Scientist: The target is adenosylmethionine decarboxylase from a Nanoarchaeota archaeon, possibly just one domain of it.

Target sequence: MKVSKIDGQGNHLLLECYDGNFDSLNDENLIKNFLEILPSKLKLNKISEAQVVGYNKEELESGISGMIMMAESHISIHTYPKKNFAVADVFSCKEFNVEECLRILKNRFGFKKINKKLIVREYERD

Starting nanobody: QVQLQESGGGLVQSGGSLRLSCAASRNILNLDAIGWYRQAPGNQRELVASIKPNGDAKYVDSVKGRFTISRDIAENTVYLQMNSLNPEDTAVYYCKGRDLINSEVYNYWGKGTQVTVSS

Co-folded model of the target and the binder:
């Protein structure tokens, strides 16, 4: 007897975040705090500490990159403070509140506009 | 749960200054906003000033230019510097924290500290 139902799927939220605050996008402590708290605010469970690395690159390309792992999931962010811009990814096997994620990003980094795309990945495992 | 404790209230003459402190039991960056409300006798509590994790502050019009909200993240403390005080500023000042977890709002209040401005 074959059990054909697959109980899992992946939700990958892709974000382009515009018109943010330079100071907050250039603040490693604020970015680390954001990654540490976002899982719990979305009812997701982290399995690692956030890793945040700043790097110097010429002029407009310097910024901060960070990520945190969750079980079979992750959150990442890459800021470009001199461009007032960031990209962020939230991938999770669980559903999560997309609008809450956007609200937290705006609250913490001051983005005025966020473009989003949600990709749903479904697995066939017979 | 966050516990908030105010200090720094008192009696001051018109034109004087006071600085209020609010000590939080947990990292204030975890809150969506933290700040100050006040309540005069017979009135509802009103917002005075609040600050977001990114440092953006907002103020009620009646205190703009006179009050400054600030914080010490390492000490989990939020301050309200009150200058050019007048008798209409007399109230109990409350520290308030707000958090949203999975779209549910959680509000945390301190016990309040009395500020009295004499003529």
């Amino acid at each position: 007897m074959k059990v054909s139902k697959i109980d899992g799927q992946g939700n990958h939220l892709l974000l382009e975040c515009y018109d943010g605050n330079f100071d907050s996008l250039n603040d490693e402590n604020l970015i680390k705090n954001f990654l540490e708290i976002l899982p719990s605010k979305l009812k997701l469970n982290k399995i690692s500490e956030a890793q945040v690395v700043g790097y110097n690159k010429e002029e407009l390309e310097s910024g901060i990159s960070g990520m945190i792992m969750m079980a079979e999931s992750h959150i990442s962010i890459h800021t470009y403070p001199k461009k007032n811009f960031a990209v962020a990814d939230v991938f999770s096997c669980k559903e999560f509140n997309v609008e809450e994620c956007l609200r937290i990003l705006k609250n913490r980094f001051g983005f005025k506009k966020i473009n989003k795309k949600l990709i749903v990945r479904e697995y066939e495992r017979d | 749960q966050v516990q908030l404790q105010e200090s720094g209230g008192g009696l001051v003459q018109s034109g004087g200054s006071l600085r209020l402190s609010c000590a939080a039991s947990r990292n204030i960056l975890n809150l969506d906003a933290i700040g100050w409300y006040r309540q005069a006798p017979g009135n509802q509590r009103e917002l005075v000033a609040s600050i977001k994790p990114n440092g953006d502050a907002k103020y009620v019009d009646s205190v703009k230019g006179r009050f400054t909200i600030s914080r010490d993240i390492a000490e989990n403390t939020v301050y309200l510097q009150m200058n050019s005080l007048n008798p209409e500023d007399t109230a109990v000042y409350y520290c308030k924290g707000r958090d949203l977890i999975n779209s549910e709002v959680y509000n945390y209040w301190g016990k309040g500290t009395q500020v009295t401005v004499s003529s």

Where is the site?

Colleague: Mainly on two helical stretches of the target, around Asn33 to Lys41 and Arg103 to Arg108. The structures and binding changes here are all computed predictions, not observations. Numbering runs sequentially along each chain, without an antibody scheme. Edited residues are the binder's, and the residues they touch are the target's. Each trial is compared with the template, the best design so far.

Scientist: The first trial puts glutamine in place of both Asn30 and Leu31 in CDR1, serine in place of Pro53 in CDR2, and alanine in place of Asn102 in CDR3. Asn30 hydrogen-bonds to the target's Asn33 and Lys41, Leu31 grazes Arg108, Pro53 rests against it, and Asn102 meets Lys41 and Lys43. Is predicted binding preserved, improved or reduced?

Colleague: Greatly reduced, with no reliable pose. Losing proline's rigidity may matter, but all three loops change together.

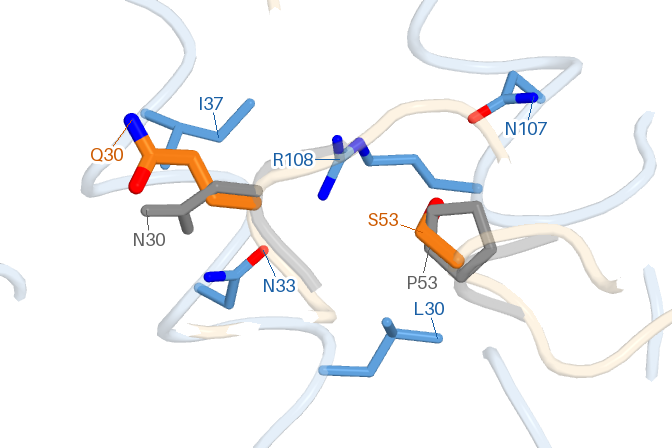
Glutamine at 30 and serine at 53, overlaid on the template's pose near target Asn33 and Arg108, with old side chains gray, new ones orange and target residues blue. In every panel, a dashed line is a polar contact in that particular model; only those that persist from model to model count as bonds in the text.

Scientist: Next come tyrosine in place of Pro53, serine in place of CDR3's Leu100, which lies against target Arg103, and isoleucine in place of Asn102. Is the modelled binding tighter or looser?

Colleague: Much looser, and the pose is uncertain. Serine may be too small to cover the hydrocarbon stem of that arginine.

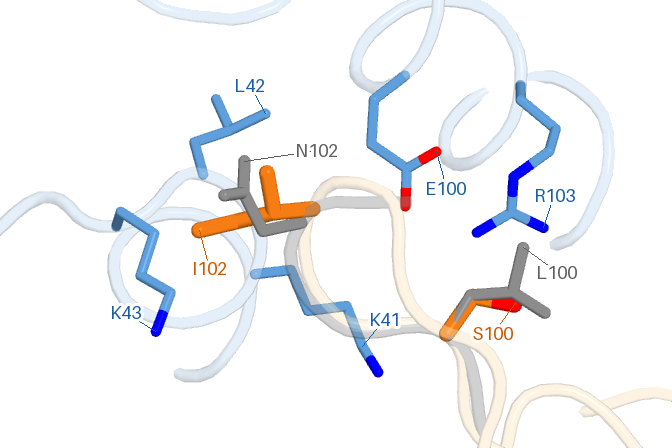
Isoleucine at 102 and serine at 100, overlaid on the template's pose near target Lys41, Lys43 and Arg103.

Scientist: Take tyrosine in place of Asp32, aspartate in place of Pro53, asparagine in place of Asp56 and phenylalanine in place of Leu100. Asp32, in CDR1, forms a salt bridge with target Arg103; Asp56, in CDR2, brushes Asn21. Is this worth pursuing?

Colleague: No, it is predicted to bind far worse, without a dependable pose. Tyrosine cannot form that salt bridge, which is one plausible cost.

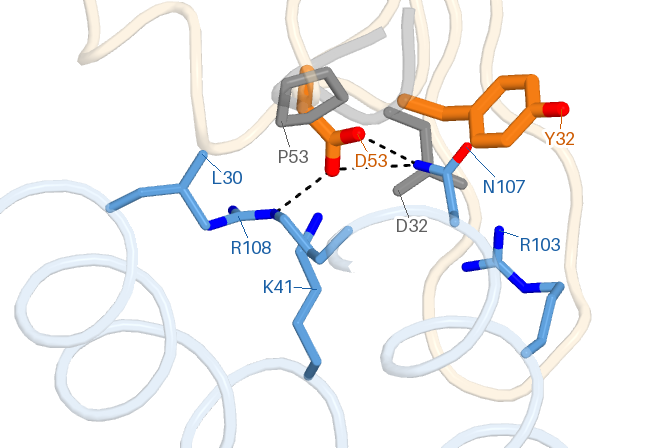
Tyrosine at 32 and aspartate at 53, with target Arg103, Asn107 and Arg108.

Scientist: Now isoleucine in place of Lys52, which skims target Asn107 from CDR2, isoleucine in place of Leu100, and leucine in place of Asn102. How does predicted binding respond?

Colleague: It improves, and all three edits enter the template. Ile100 still lies against Arg103, and its backbone hydrogen-bonds to Lys41 and Arg103. Leu102 gives up a backbone bond to Lys41 but packs against Leu42 and Lys43. Ile52 remains peripheral, while the binder's unedited Asn54 gains hydrogen bonds to Asn107 and contact with Phe109. The loops may simply seat better, though no single edit can take the credit.

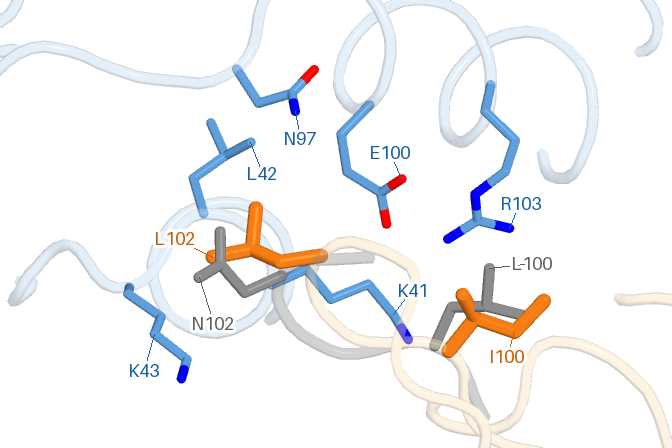
Leucine at 102 and isoleucine at 100, with target Lys41, Leu42, Lys43 and Arg103.

Scientist: Consider isoleucine in place of Leu29, glutamine in place of Leu31, threonine in place of Ile52 and proline in place of Leu102. Leu29, in CDR1, touches target Asn33 and bonds to Arg108 through its backbone. Tighter or looser than the new template?

Colleague: Far looser in the prediction, with no trustworthy pose. Proline could distort CDR3, or the CDR1 edits could be responsible.

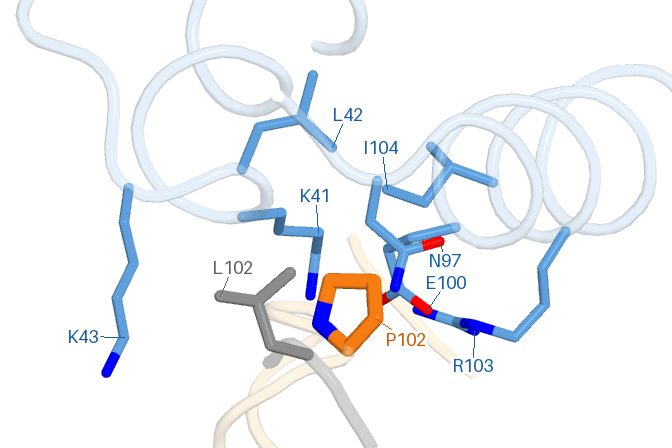
Proline at 102, overlaid on the template's pose near target Leu42 and Lys43.

Scientist: What about phenylalanine in place of Asn54, alanine in place of Ile100 and arginine in place of Ser103? Asn54, in CDR2, bonds to target Ser24 and Asn107, while Ser103, in CDR3, only grazes Glu100. Is it worth taking further?

Colleague: No, computed binding falls sharply and the pose is unresolved. Phenylalanine has no amide for hydrogen bonding, and alanine probably covers Arg103 poorly.

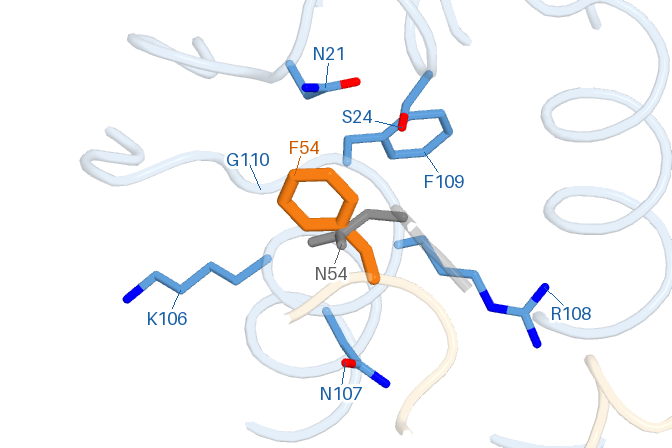
Phenylalanine at 54, with target Ser24, Asn107 and Phe109.

Scientist: Then leucine in place of Pro53, which now contacts target Asn107 and Arg108, leucine in place of Ile100 and asparagine in place of Leu102. Is binding expected to hold, rise or fall?

Colleague: To fall steeply, with no convincing pose. Two edits restore starting residues and may undo the earlier gain, but the proline is lost too.

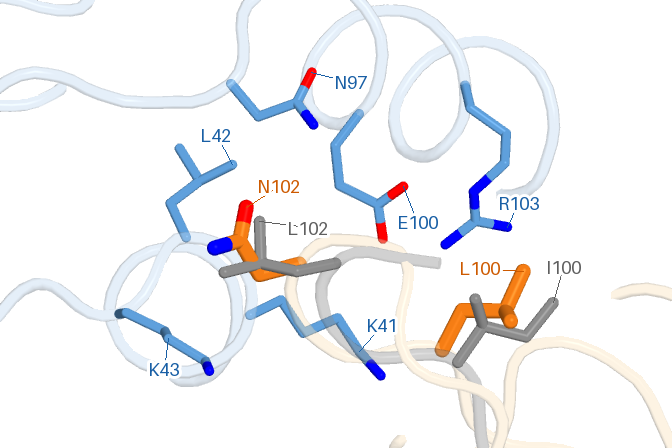
Asparagine at 102 and leucine at 100, with target Lys41, Lys43 and Arg103.

Scientist: Try glutamine in place of Asp32, histidine in place of Ile52, tyrosine in place of Pro53 and aspartate in place of Ile100. Asp32 now pairs with target Lys41, Arg103 and Arg108. Is the predicted hold tighter or looser?

Colleague: Much looser, and the binder cannot be placed reliably. Neutral glutamine presumably serves that positive cluster poorly, and an acid at 100 does not rescue the variant.

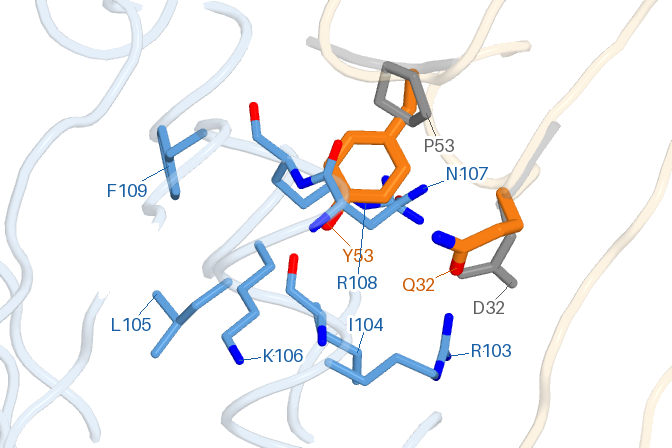
Tyrosine at 53 and glutamine at 32, overlaid on the template's pose near target Arg103, Asn107 and Arg108.

Scientist: Next are tyrosine in place of Asn30, aspartate in place of Lys58 and phenylalanine in place of Ile101. Asn30 touches target Asn33 and Ile37, Lys58 in CDR2 has no lasting contact, and Ile101 in CDR3 leans on Lys41. Worth pursuing?

Colleague: No, modelled binding is far weaker and the pose doubtful. Tyrosine may forfeit the hydrogen bond to Asn33, but no edit is isolated.

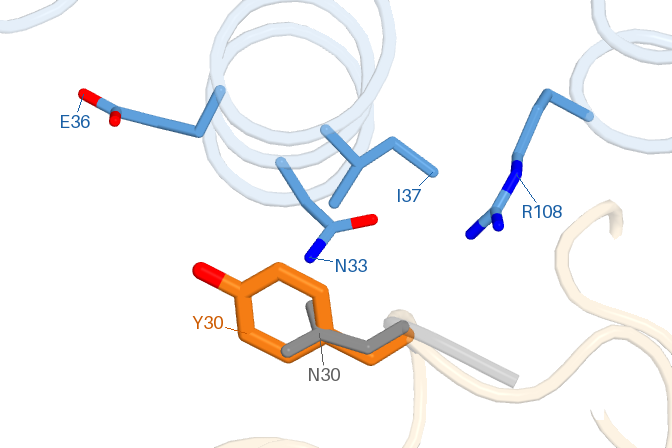
Tyrosine at 30, with target Asn33 and Ile37.

Scientist: With serine in place of Leu29, tyrosine in place of Asp32 and glycine in place of Ile100, all of which touch the target's helices, is predicted binding preserved, improved or reduced?

Colleague: Heavily reduced, with no settled pose. Removing two hydrophobic side chains and the acid probably strips away both packing and charge pairing.

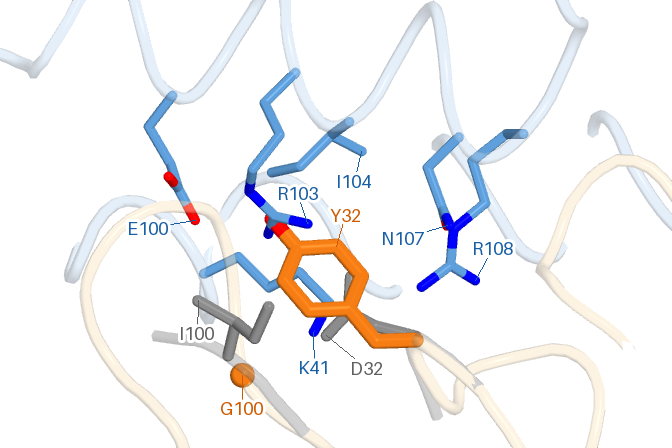
Tyrosine at 32 and glycine at 100, overlaid on the template's pose near target Lys41, Arg103 and Arg108.

Scientist: Now combine tyrosine in place of Asn30, beside target Asn33, with the earlier trio: leucine in place of both Pro53 and Ile100, and asparagine in place of Leu102. Tighter or looser?

Colleague: Predicted to be far looser, though there is a pose to read. Tyr30 keeps Ile37 but loses the Asn33 bond, Leu53 loses Asn107, and Leu100 loses its backbone bond to Arg103. Elsewhere, the binder's Asp32 loses its bridge to Arg108, and Asn54 loses a bond to Asn107. CDR3 gains backbone bonds to Lys41 and Glu100, which apparently do not compensate.

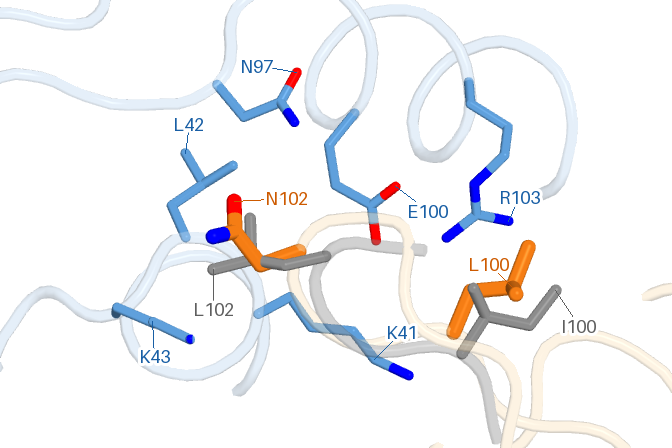
Asparagine at 102 and leucine at 100, with target Lys41, Glu100 and Arg103.

Scientist: Take threonine in place of Ile52, glutamate in place of Asp56, phenylalanine in place of Ile101 and threonine in place of Val105. The first two graze target Asn107 and Asn21, Ile101 meets Lys41, and Val105 in CDR3 has no stable contact. Is this one worth pursuing?

Colleague: Yes, it is predicted to bind better, and all four edits join the template. Phe101 reaches Ser40 as well as Lys41, and the binder's Asn54 adds contact with Gly110. Thr52 still just skims Asn107, while Glu56 and Thr105 make no steady contact. The ring's broader surface may help, though that is not isolated. Thr52 and Phe101 each appeared in a losing variant, so a grouped loss does not condemn every edit.

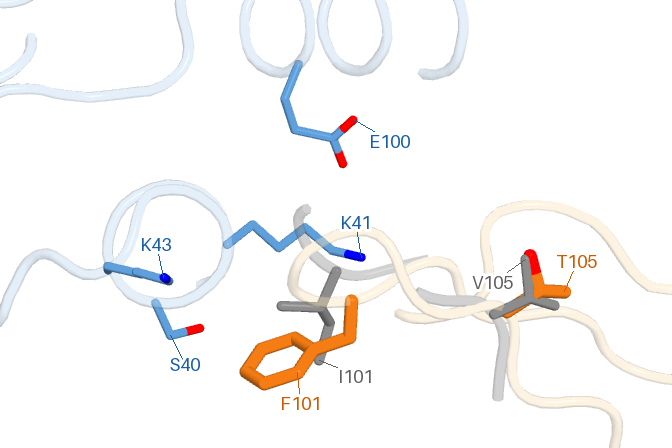
Phenylalanine at 101 and threonine at 105, with target Ser40 and Lys41.

Scientist: Next, phenylalanine in place of Leu29, aspartate in place of both Asn54 and Ser103, and valine in place of Ile100. Leu29 now contacts target Leu30 too, Ile100 still covers Arg103, and Ser103 is unengaged. Asn54 bonds to Asn21, Ser24, Lys106 and Asn107. What happens to computed binding?

Colleague: It is greatly reduced, leaving no credible pose. Asparagine can donate hydrogen bonds to the backbone oxygens of Lys106 and Asn107, whereas aspartate cannot, which may contribute.

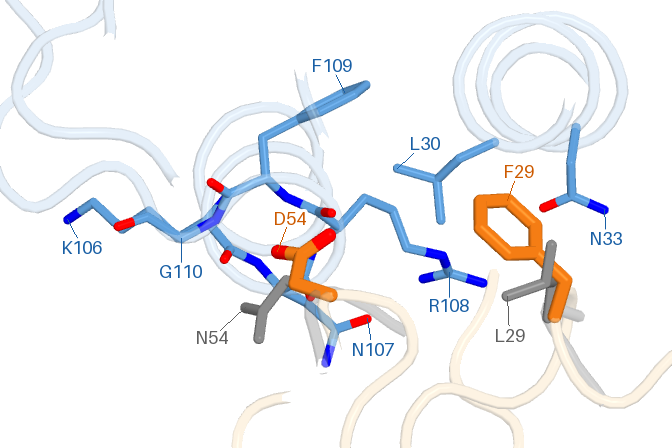
Aspartate at 54 and phenylalanine at 29, overlaid on the template's pose near target Leu30, Lys106 and Asn107.

Scientist: And isoleucine in place of Asn54, arginine in place of Ile100, and tyrosine in place of Phe101, the ring against target Ser40 and Lys41? Tighter or looser?

Colleague: Much looser by prediction, with an indeterminate pose. Isoleucine lacks the amide, and arginine may be repelled by target Lys41 and Arg103.

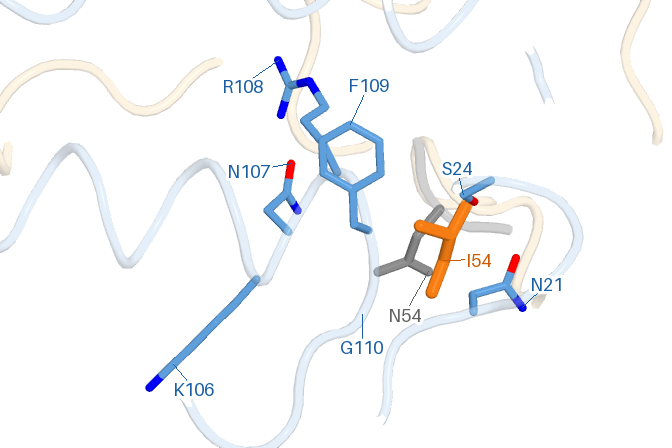
Isoleucine at 54, with target Lys106, Asn107 and Phe109.

Scientist: Consider leucine in place of Asp32, tyrosine in place of Thr52, phenylalanine in place of Asn54 and aspartate in place of Leu102, which now rests on target Lys43 alone. Does it merit pursuing?

Colleague: No, expected binding drops sharply, and no pose is secure. Hydrophobic residues at 32 and 54 probably leave the target's polar groups without partners.

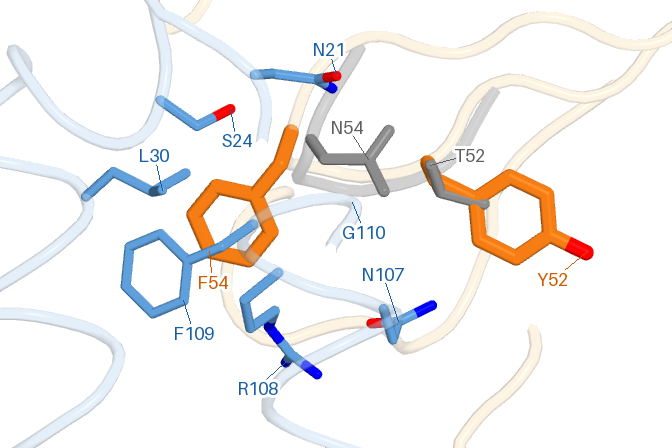
Phenylalanine at 54 and tyrosine at 52, overlaid on the template's pose near target Ser24, Asn107 and Arg108.

Scientist: Now glutamate in place of Asp32, amid the target's positive cluster, with alanine in place of Asn54, serine in place of Leu102 and lysine in place of Ser103. Is predicted binding preserved, improved or reduced?

Colleague: Greatly reduced. Glu32 keeps the bridge to Arg103 but loses Lys41 and Arg108, suggesting that length matters as well as charge. Ala54 retains only one of its hydrogen-bonding contacts, backbone to backbone with Asn107. Ser102 loses Lys43, the binder's Lys103 finds no partner, and its Asp99 loses a salt bridge to Lys41.

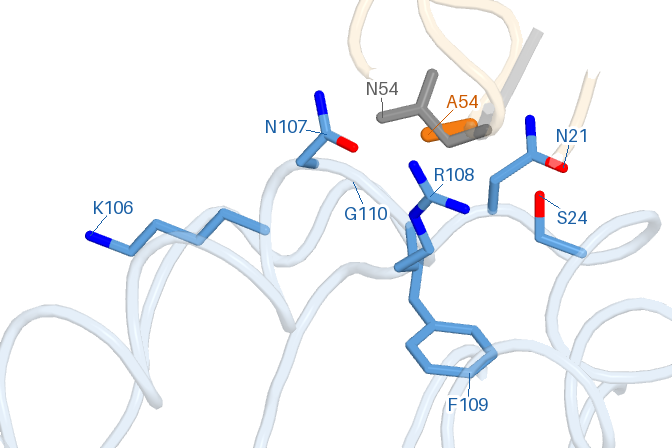
Alanine at 54, with target Ser24, Lys106 and Asn107.

Scientist: Which design is best overall?

Colleague: The twelfth trial's, carrying Thr52, Glu56, Ile100, Phe101, Leu102 and Thr105. It is predicted to bind far better than the start, with moderate confidence in its interface.

Final sequence: QVQLQESGGGLVQSGGSLRLSCAASRNILNLDAIGWYRQAPGNQRELVASITPNGEAKYVDSVKGRFTISRDIAENTVYLQMNSLNPEDTAVYYCKGRDIFLSETYNYWGKGTQVTVSS

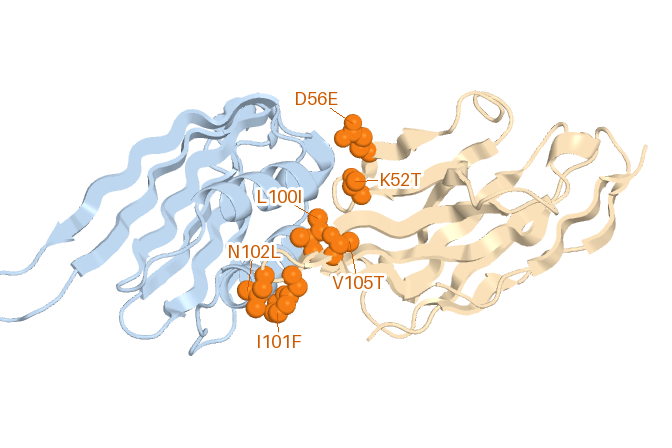
The final complex, with the target pale blue, the binder pale orange and side chains that differ from the start as orange spheres.

Scientist: So what does this target want from a binder?

Colleague: The predictions favor short acids facing its positive cluster: Asp32 for Lys41, Arg103 and Arg108, and Asp99 for Lys41. They favor Asn54's amide against the backbone of Lys106 and Asn107, with rigid Pro53 alongside, and Leu29 and Asn30 against Asn33. In CDR3, they favor hydrophobic side chains: Ile100 on Arg103, Phe101 on Ser40 and Lys41, and Leu102 on Lys43. Binder positions 52, 56 and 105 look more forgiving. Although every edit came in a group, the pattern argues against neutralizing or lengthening Asp32, replacing Pro53 or Asn54, or putting tiny or charged residues at 100.